Designing a nanobody against a Bacillota poly(A) polymerase

The target is a poly(A) polymerase from Bacillota, and the sequence used here may represent just one domain of it. The site spans a helical face with hydrophobic side chains and a neighbouring stretch of strands and loops bearing acidic ones.

Target sequence: MKVQKKLKRKIEPVHFLKAVNRCKGEVVLTTLEGDCLNLKSTLSRYIFAVNVEQKEFPKSEVCFEEGDYDFIREYLI

Starting nanobody: QVQLVESGGGLVQAGGSLRLSCAASGYTSSIAARGWYRQAPGKERELVAGILDRSGATYYADSVKGRFTISRDNAKNTVYLQMNSLKPEDTAVYYCAAADRERPNLYYWGQGTQVTVSS

In silico complex, binder last:
């Protein structure tokens, strides 16, 4: 079952992406501008990591499988 | 499905410039991001630059920062790689790639274009 929660404003992207690696399902970030970043895709991960520290992704939402919540909950609102 | 067609590769002297193009056709709505990878002989393919399809947020590898610029022309469904101040170390086959919106391992790839930088 897929769940959607907001990403915290200040996160450490390398730590978050390591936590994403522990998830069994897909982890997809959607920006207000409509970008769709699959955080298990190498290209999307690198773009995400550089830009999230510069606050390029305000109000982004993260969609993931409910069973993966405990891996990433500390990064979500 | 998506097809990517690269152009603009060639032979150039060190310090010179080239502009690569990658035109996308087909189901381009499935594209979330596009990028350029390169592979030199005997080396692993590496991500050089990337750009998101909506916001235009970018990534550059440290080895090319300040010299290469990725850009897009939405009307032509085309992304570009402007390569300035080229060095012999930039010699490689350059591949355009597009990441699928939903599936993390599904990439669409171009055929590759050779860039050779002579000293």
């Amino acid at each position: 079952m897929k769940v959607q929660k907001k990403l915290k404003r200040k996160i450490e992207p390398v730590h978050f992406l390591k936590a994403v690696n522990r998830c069994k399902g897909e982890v997809v970030l959607t920006t207000l501008e409509g970008d769709c970043l699959n955080l298990k895709s190498t290209l999307s991960r690198y773009i995400f990591a550089v830009n999230v520290e510069q606050k390029e992704f305000p109000k982004s939402e993260v969609c993931f499988e409910e069973g993966d919540y405990d891996f990433i909950r500390e990064y979500l609102i | 499905q998506v097809q990517l067609v690269e152009s603009g590769g060639g032979l150039v002297q060190a310090g010179g410039s080239l502009r690569l193009s990658c035109a996308a056709s087909g189901y381009t709505s499935s594209i979330a991001a596009r990028g350029w990878y390169r592979q030199a002989p005997g080396k692993e393919r590496e991500l050089v630059a990337g750009i998101l399809d909506r916001s235009g947020a970018t990534y550059y590898a440290d080895s090319v920062k300040g010299r290469f610029t990725i850009s897009r022309d939405n009307a032509k469904n085309t992304v570009y790689l402007q390569m300035n101040s080229l060095k012999p170390e930039d010699t490689a086959v350059y591949y355009c790639a597009a990441a699928d919106r939903e599936r993390p391992n599904l990439y669409y790839w171009g055929q590759g274009t050779q860039v050779t930088v002579s000293s």

Residues are numbered sequentially along each chain, not by an antibody scheme. All structures and changes in binding described here come from computation, not experiment. Every edit is to the binder, and each mutant is made from, and compared with, the current lead, meaning the best design so far.

The first mutant combines Asp53Arg, Ala57Leu and Asn105Ser, and is predicted to be advantageous. In CDR2, Ala57 only grazes the target, whereas leucine packs against target Asn51 and Phe57. Arg53 stays at the margin of target Asp35 but removes a like charge, and Ser105 in CDR3 makes only faint contact. Better packing and charge balance are both plausible explanations. All three edits enter the current lead.

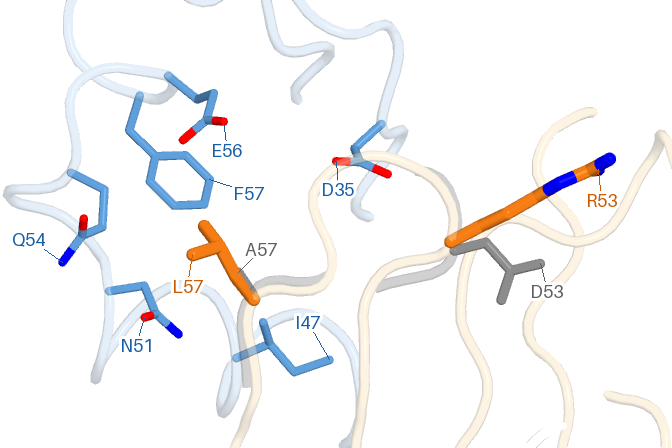
Ala57Leu and Asp53Arg near target Asp35, Asn51 and Phe57, with old side chains gray, new ones orange and target residues blue. Here and below, any dashes link polar atoms that lie close in one sampled model; the text follows the consensus of the predictions, so the two can differ.

Arg34Tyr, Leu52Asn and Tyr59Leu together are predicted to be severely damaging. In the current lead, CDR2 residue Leu52 rests on target Asp35, Leu37 and Ile47, while Tyr59 covers target Tyr46, Ile47 and Val50. The mutant has no reliable modelled pose. A polar amide and a smaller side chain probably serve this largely hydrophobic surface poorly.

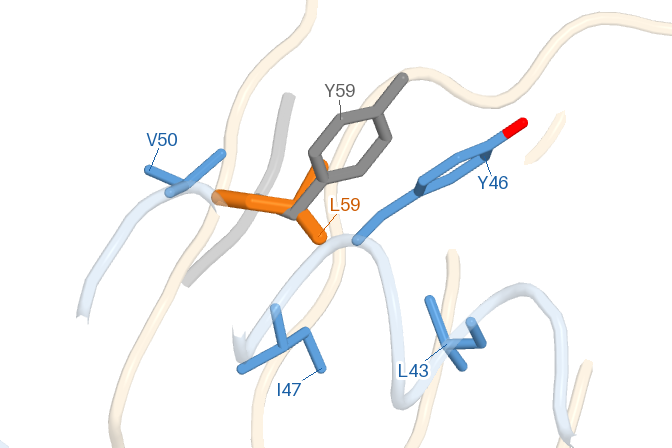
Tyr59Leu beside target Tyr46, Ile47 and Val50.

The combination of Gly50Arg, Arg54Ser and Pro104Asn is predicted to be highly deleterious. Before the edits, Gly50 lies just off target Leu43 and Ile47, Arg54 packs along target Glu33 to Asp35, and Pro104 meets target Val28 and Asn38. Afterwards the binder cannot be placed with confidence, so the cause is unresolved.

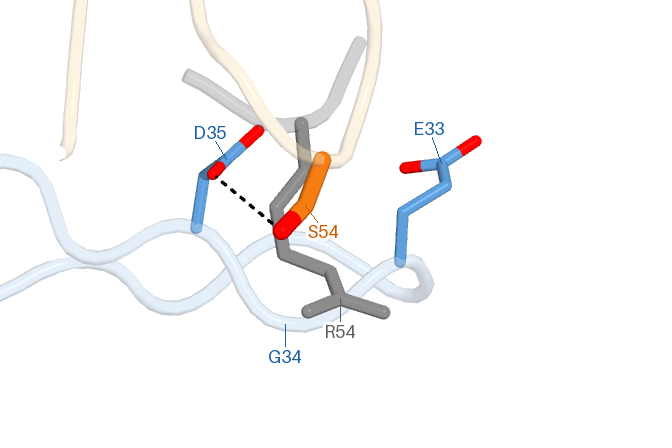
Arg54Ser beside target Glu33, Gly34 and Asp35.

Ala99Asp, alone in CDR3, is predicted to be beneficial. Alanine merely brushes target Leu43, while aspartate packs against it and hydrogen-bonds to target Ser41 and Ser44. These hydroxyls near the start of a helix are natural partners for a carboxylate, which probably outweighs binder Tyr107 losing contact with Leu43. Asp99 joins the current lead.

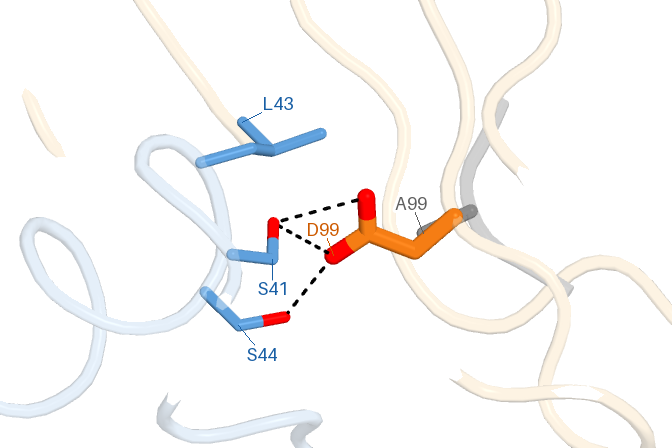
Ala99Asp with target Ser41, Leu43 and Ser44.

A mutant carrying Gly50Thr, Ile51Tyr and Pro104Ser is predicted to be strongly damaging. Thr50 now packs on target Leu43 and Ile47, Tyr51 remains peripheral, and Ser104 hydrogen-bonds to target Glu26, where proline had packed. These gains do not explain the result, although crowding within CDR2 or loss of proline's rigidity might.

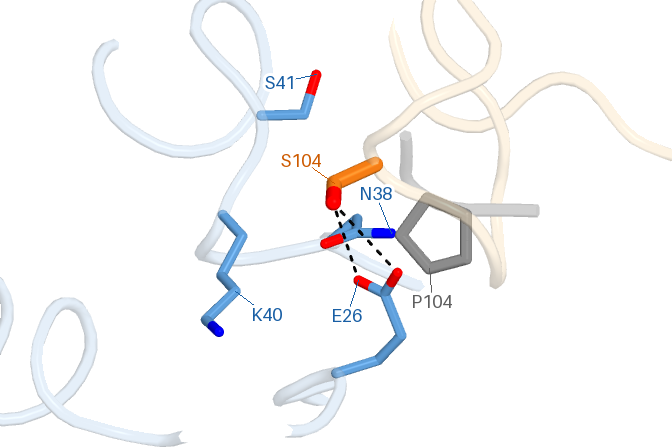
Pro104Ser near target Glu26 and Lys40, with the old binder laid onto the new pose.

On its own, Arg34Tyr in CDR1 is predicted to be neutral. Either side chain only skims target Leu43, suggesting that this edit was not the main problem when paired with Leu52Asn and Tyr59Leu. The current lead keeps arginine.

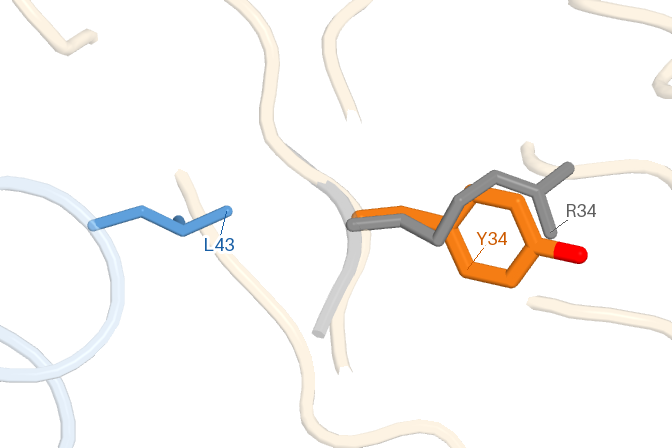
Arg34Tyr near target Leu43.

Arg54Gly with Thr58Ile is predicted to be deleterious. These CDR2 positions keep their backbone hydrogen bonds to target Asp35 and Asn51, respectively, but glycine gives up arginine's packing on target Gly34 and Asp35. Removing a positive side chain from an acidic patch may be the cost, though Ile58 could contribute.

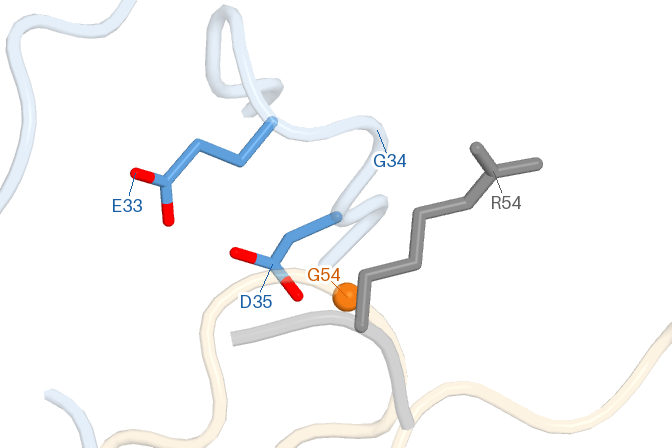
Arg54Gly beside target Glu33, Gly34 and Asp35.

Pairing Ser55Ile with Leu57Gln is predicted to be damaging. Isoleucine gains packing on target Glu33 and keeps the backbone bond to target Asp35, but lacks the hydroxyl that serine offers that carboxylate. Gln57 still meets target Asn51 and Phe57, although its amide may suit the aromatic ring less well than leucine does.

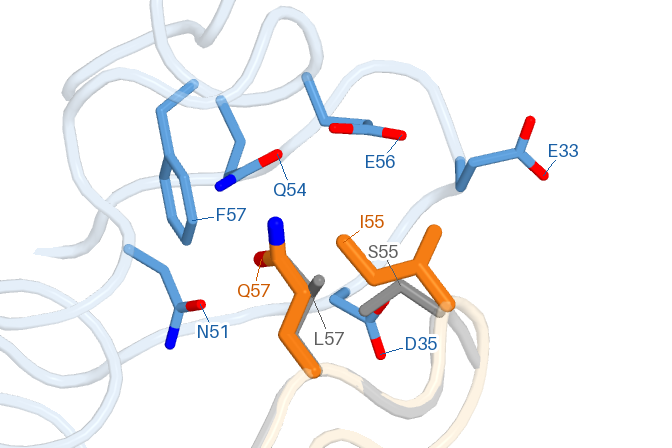
Leu57Gln and Ser55Ile near target Glu33, Asp35, Asn51 and Phe57.

For Arg34Met with Gly50Phe, the predicted effect is highly deleterious. Met34 makes no lasting contact. Phe50 packs on target Leu43, but binder Ala33 loses that residue and binder Tyr59 loses target Ile47. The ring appears to wedge its neighbours away from the helix.

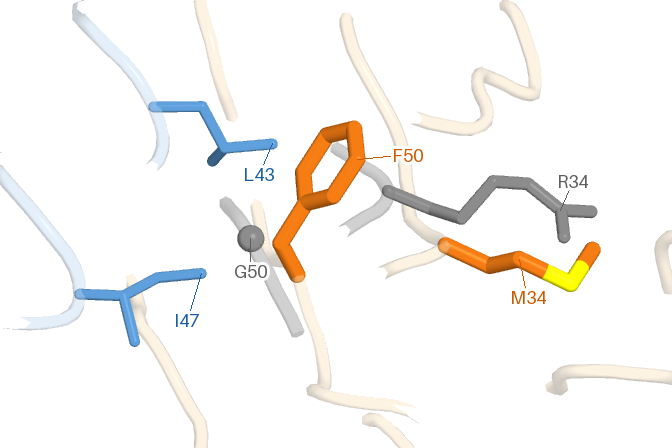
Gly50Phe and Arg34Met near target Leu43 and Ile47.

Gly50Tyr, Ile51Tyr and Ser105Tyr are together predicted to be severely damaging. The original residues make little or no contact, with positions 50 and 51 just reaching target Ile47, yet the mutant yields no dependable pose. Sparse contact evidently need not mean room for an aromatic ring.

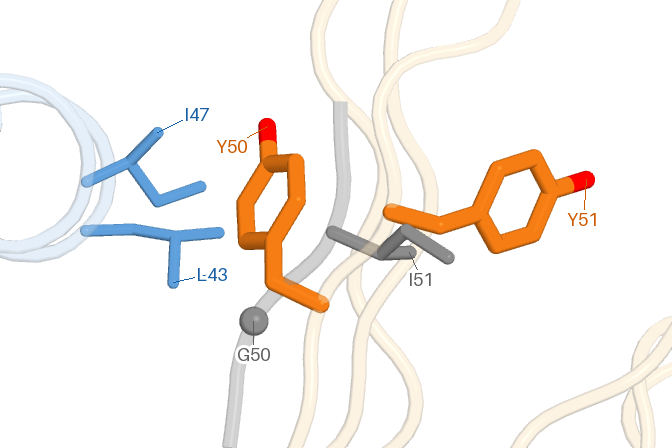
Gly50Tyr and Ile51Tyr near target Leu43 and Ile47.

The set Gly50Met, Leu52Ala and Pro104Ile is predicted to be strongly deleterious. It shortens the leucine that lies on target Leu37 and Ile47 and replaces the proline against target Glu26, and no convincing pose emerges. Every replacement of Gly50 so far has fared badly, suggesting a need for minimal bulk, though none was tested alone.

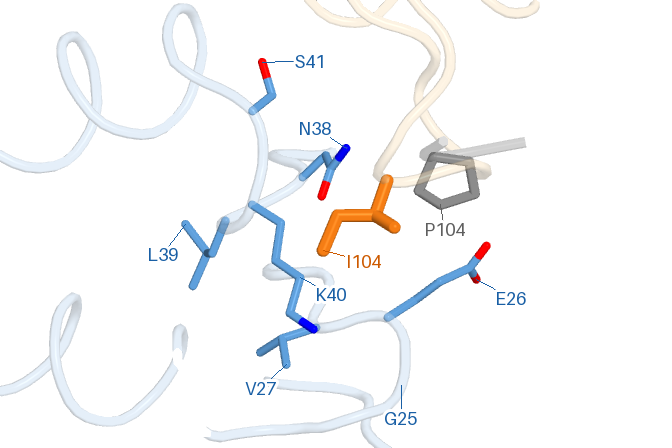
Pro104Ile near target Glu26, Asn38 and Lys40, with the mutant laid onto the earlier design's pose.

Ala33Ser with Asp99Glu is predicted to be advantageous. Both positions ease off target Leu43, while glutamate preserves the hydrogen bonds to target Ser41 and Ser44. The contacts show no obvious gain, but the longer side chain may reach the serines with less strain. Both edits pass into the current lead.

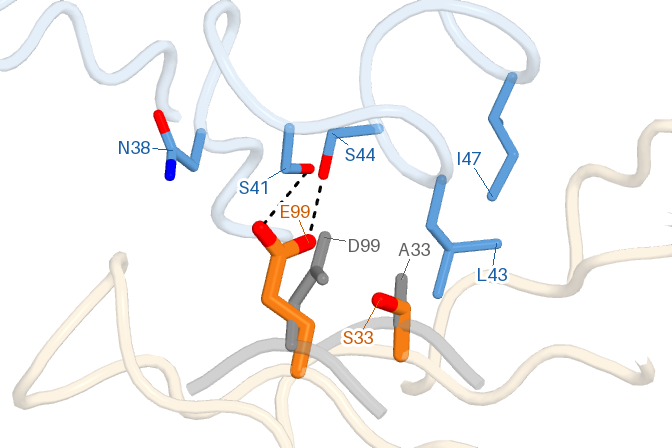
Asp99Glu and Ala33Ser near target Ser41, Leu43 and Ser44.

Combining Tyr59Arg and Tyr107Phe is predicted to be very damaging. Arg59 still lies on target Tyr46, Ile47 and Val50, but brings a charge to that hydrophobic patch. Phe107 in CDR3 retains packing on target Leu43 and loses tyrosine's hydrogen bond to target Ser41. Either change could be responsible.

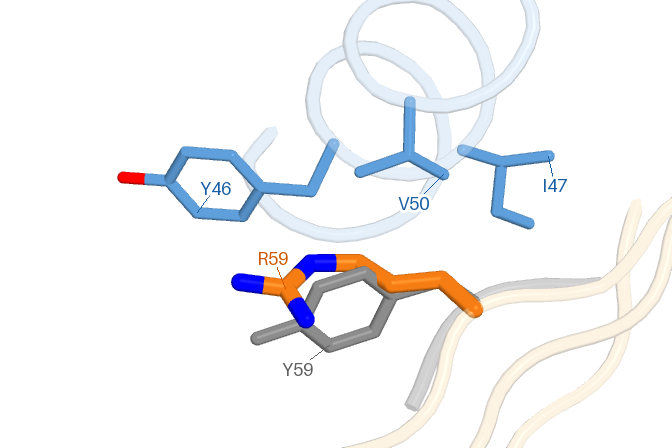
Tyr59Arg against target Tyr46, Ile47 and Val50.

Ile51Val with Ser55Asp is predicted to be deleterious. Valine, like isoleucine, hardly reaches target Ile47. Asp55 keeps the backbone bond to target Asp35 but replaces serine's side-chain bond with a negative charge close to target Glu33 and Asp35, making repulsion the likely explanation.

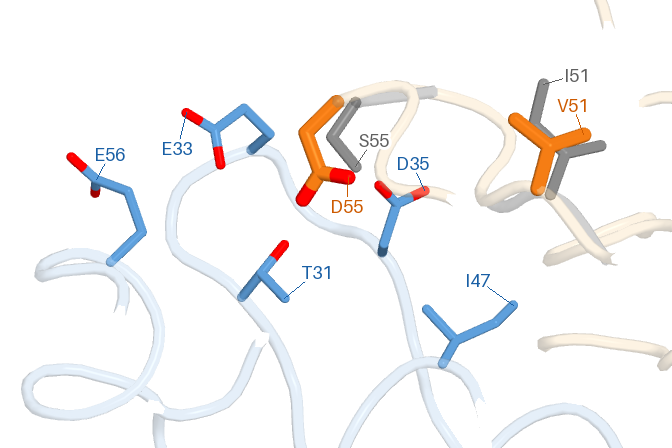
Ser55Asp and Ile51Val near target Glu33, Asp35 and Ile47.

The mutant with Arg34Tyr, Glu99Asp and Arg103Asn is predicted to be severely deleterious. Asp99 bonds to target Ser44 but no longer to target Ser41, which also loses packing from binder Tyr107. Position 34 stays marginal and position 103 stays clear of the target. The contacts scarcely account for so large a loss.

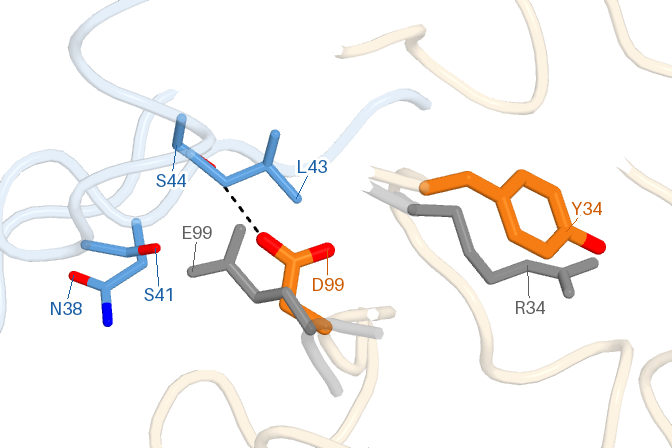
Glu99Asp and Arg34Tyr near target Ser41, Leu43 and Ser44.

Arg34Asn with Glu99Lys is predicted to be highly damaging. Asn34 is as peripheral as arginine, but Lys99 forfeits the hydrogen bonds to target Ser41 and Ser44. Lysine cannot accept these bonds, and its positive charge is probably ill suited to the start of a helix.

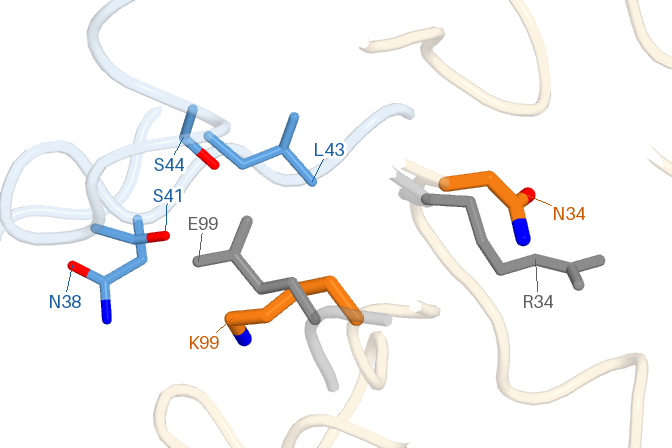
Glu99Lys and Arg34Asn near target Ser41, Leu43 and Ser44.

Leu57Ile and Tyr107Ser are jointly predicted to be tolerated, with essentially no change. Ile57 keeps target Asn51 but leaves target Glu56 and Phe57. Ser107 loses tyrosine's contacts with target Ser41 and Leu43, while binder Glu99 gains packing on Leu43, perhaps compensating. Tyr107 thus seems dispensable, which points to Tyr59Arg as the costlier half of the earlier pair. The current lead is unchanged.

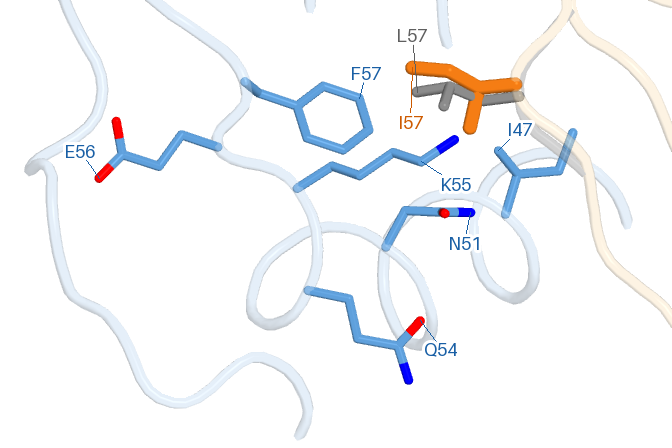
Leu57Ile near target Asn51, Glu56 and Phe57.

The single edit Glu99Asp is predicted to be deleterious. Aspartate still hydrogen-bonds to target Ser41 and Ser44, and new bonds form elsewhere, but binder Pro104 leaves target Val28. The shorter side chain may pull CDR3 into a poorer position. This comparison isolates a preference for glutamate when Ser33 is present, and Glu99 stays.

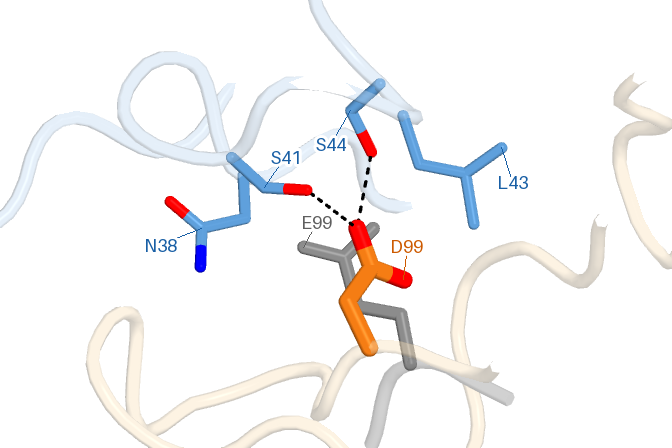
Glu99Asp with target Ser41, Leu43 and Ser44.

The best design therefore differs from the start by Ala33Ser, Asp53Arg, Ala57Leu, Ala99Glu and Asn105Ser. It is predicted to bind far better, with a confidently modelled interface.

Final nanobody: QVQLVESGGGLVQAGGSLRLSCAASGYTSSIASRGWYRQAPGKERELVAGILRRSGLTYYADSVKGRFTISRDNAKNTVYLQMNSLKPEDTAVYYCAAEDRERPSLYYWGQGTQVTVSS

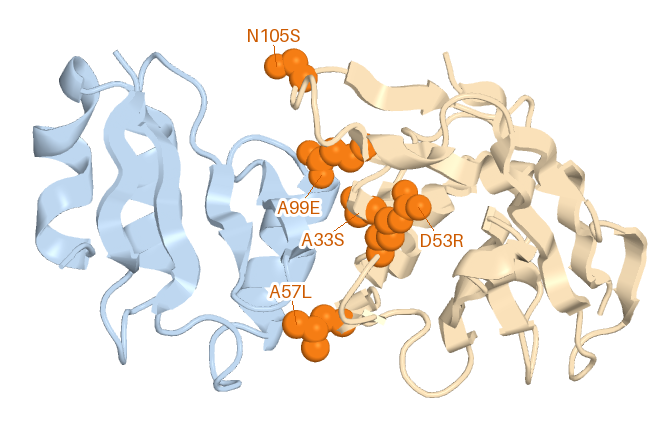
The final complex, with the target pale blue, the binder pale orange and side chains that differ from the start as orange spheres.

For this target, the predictions most clearly favor a carboxylate at binder position 99, preferably glutamate, facing target Ser41 and Ser44. They also favor hydrophobic cover for the helix and adjacent strand from binder Leu47, Leu52 and Tyr59, with leucine or possibly isoleucine at 57. Beside target Glu33 and Asp35, they favor arginines at binder positions 53 and 54 and a small hydrogen-bond donor at 55. The backbone of binder Thr58 bonds to target Asn51, and binder Pro104 packs on target Glu26, Val28 and Asn38, while positions 34 and 107 appear more permissive.

Though mostly on the evidence of combined edits, the predictions argue against any side chain at binder position 50, a smaller or polar residue at 52, an acid at 55, and a positive charge at 59 or 99.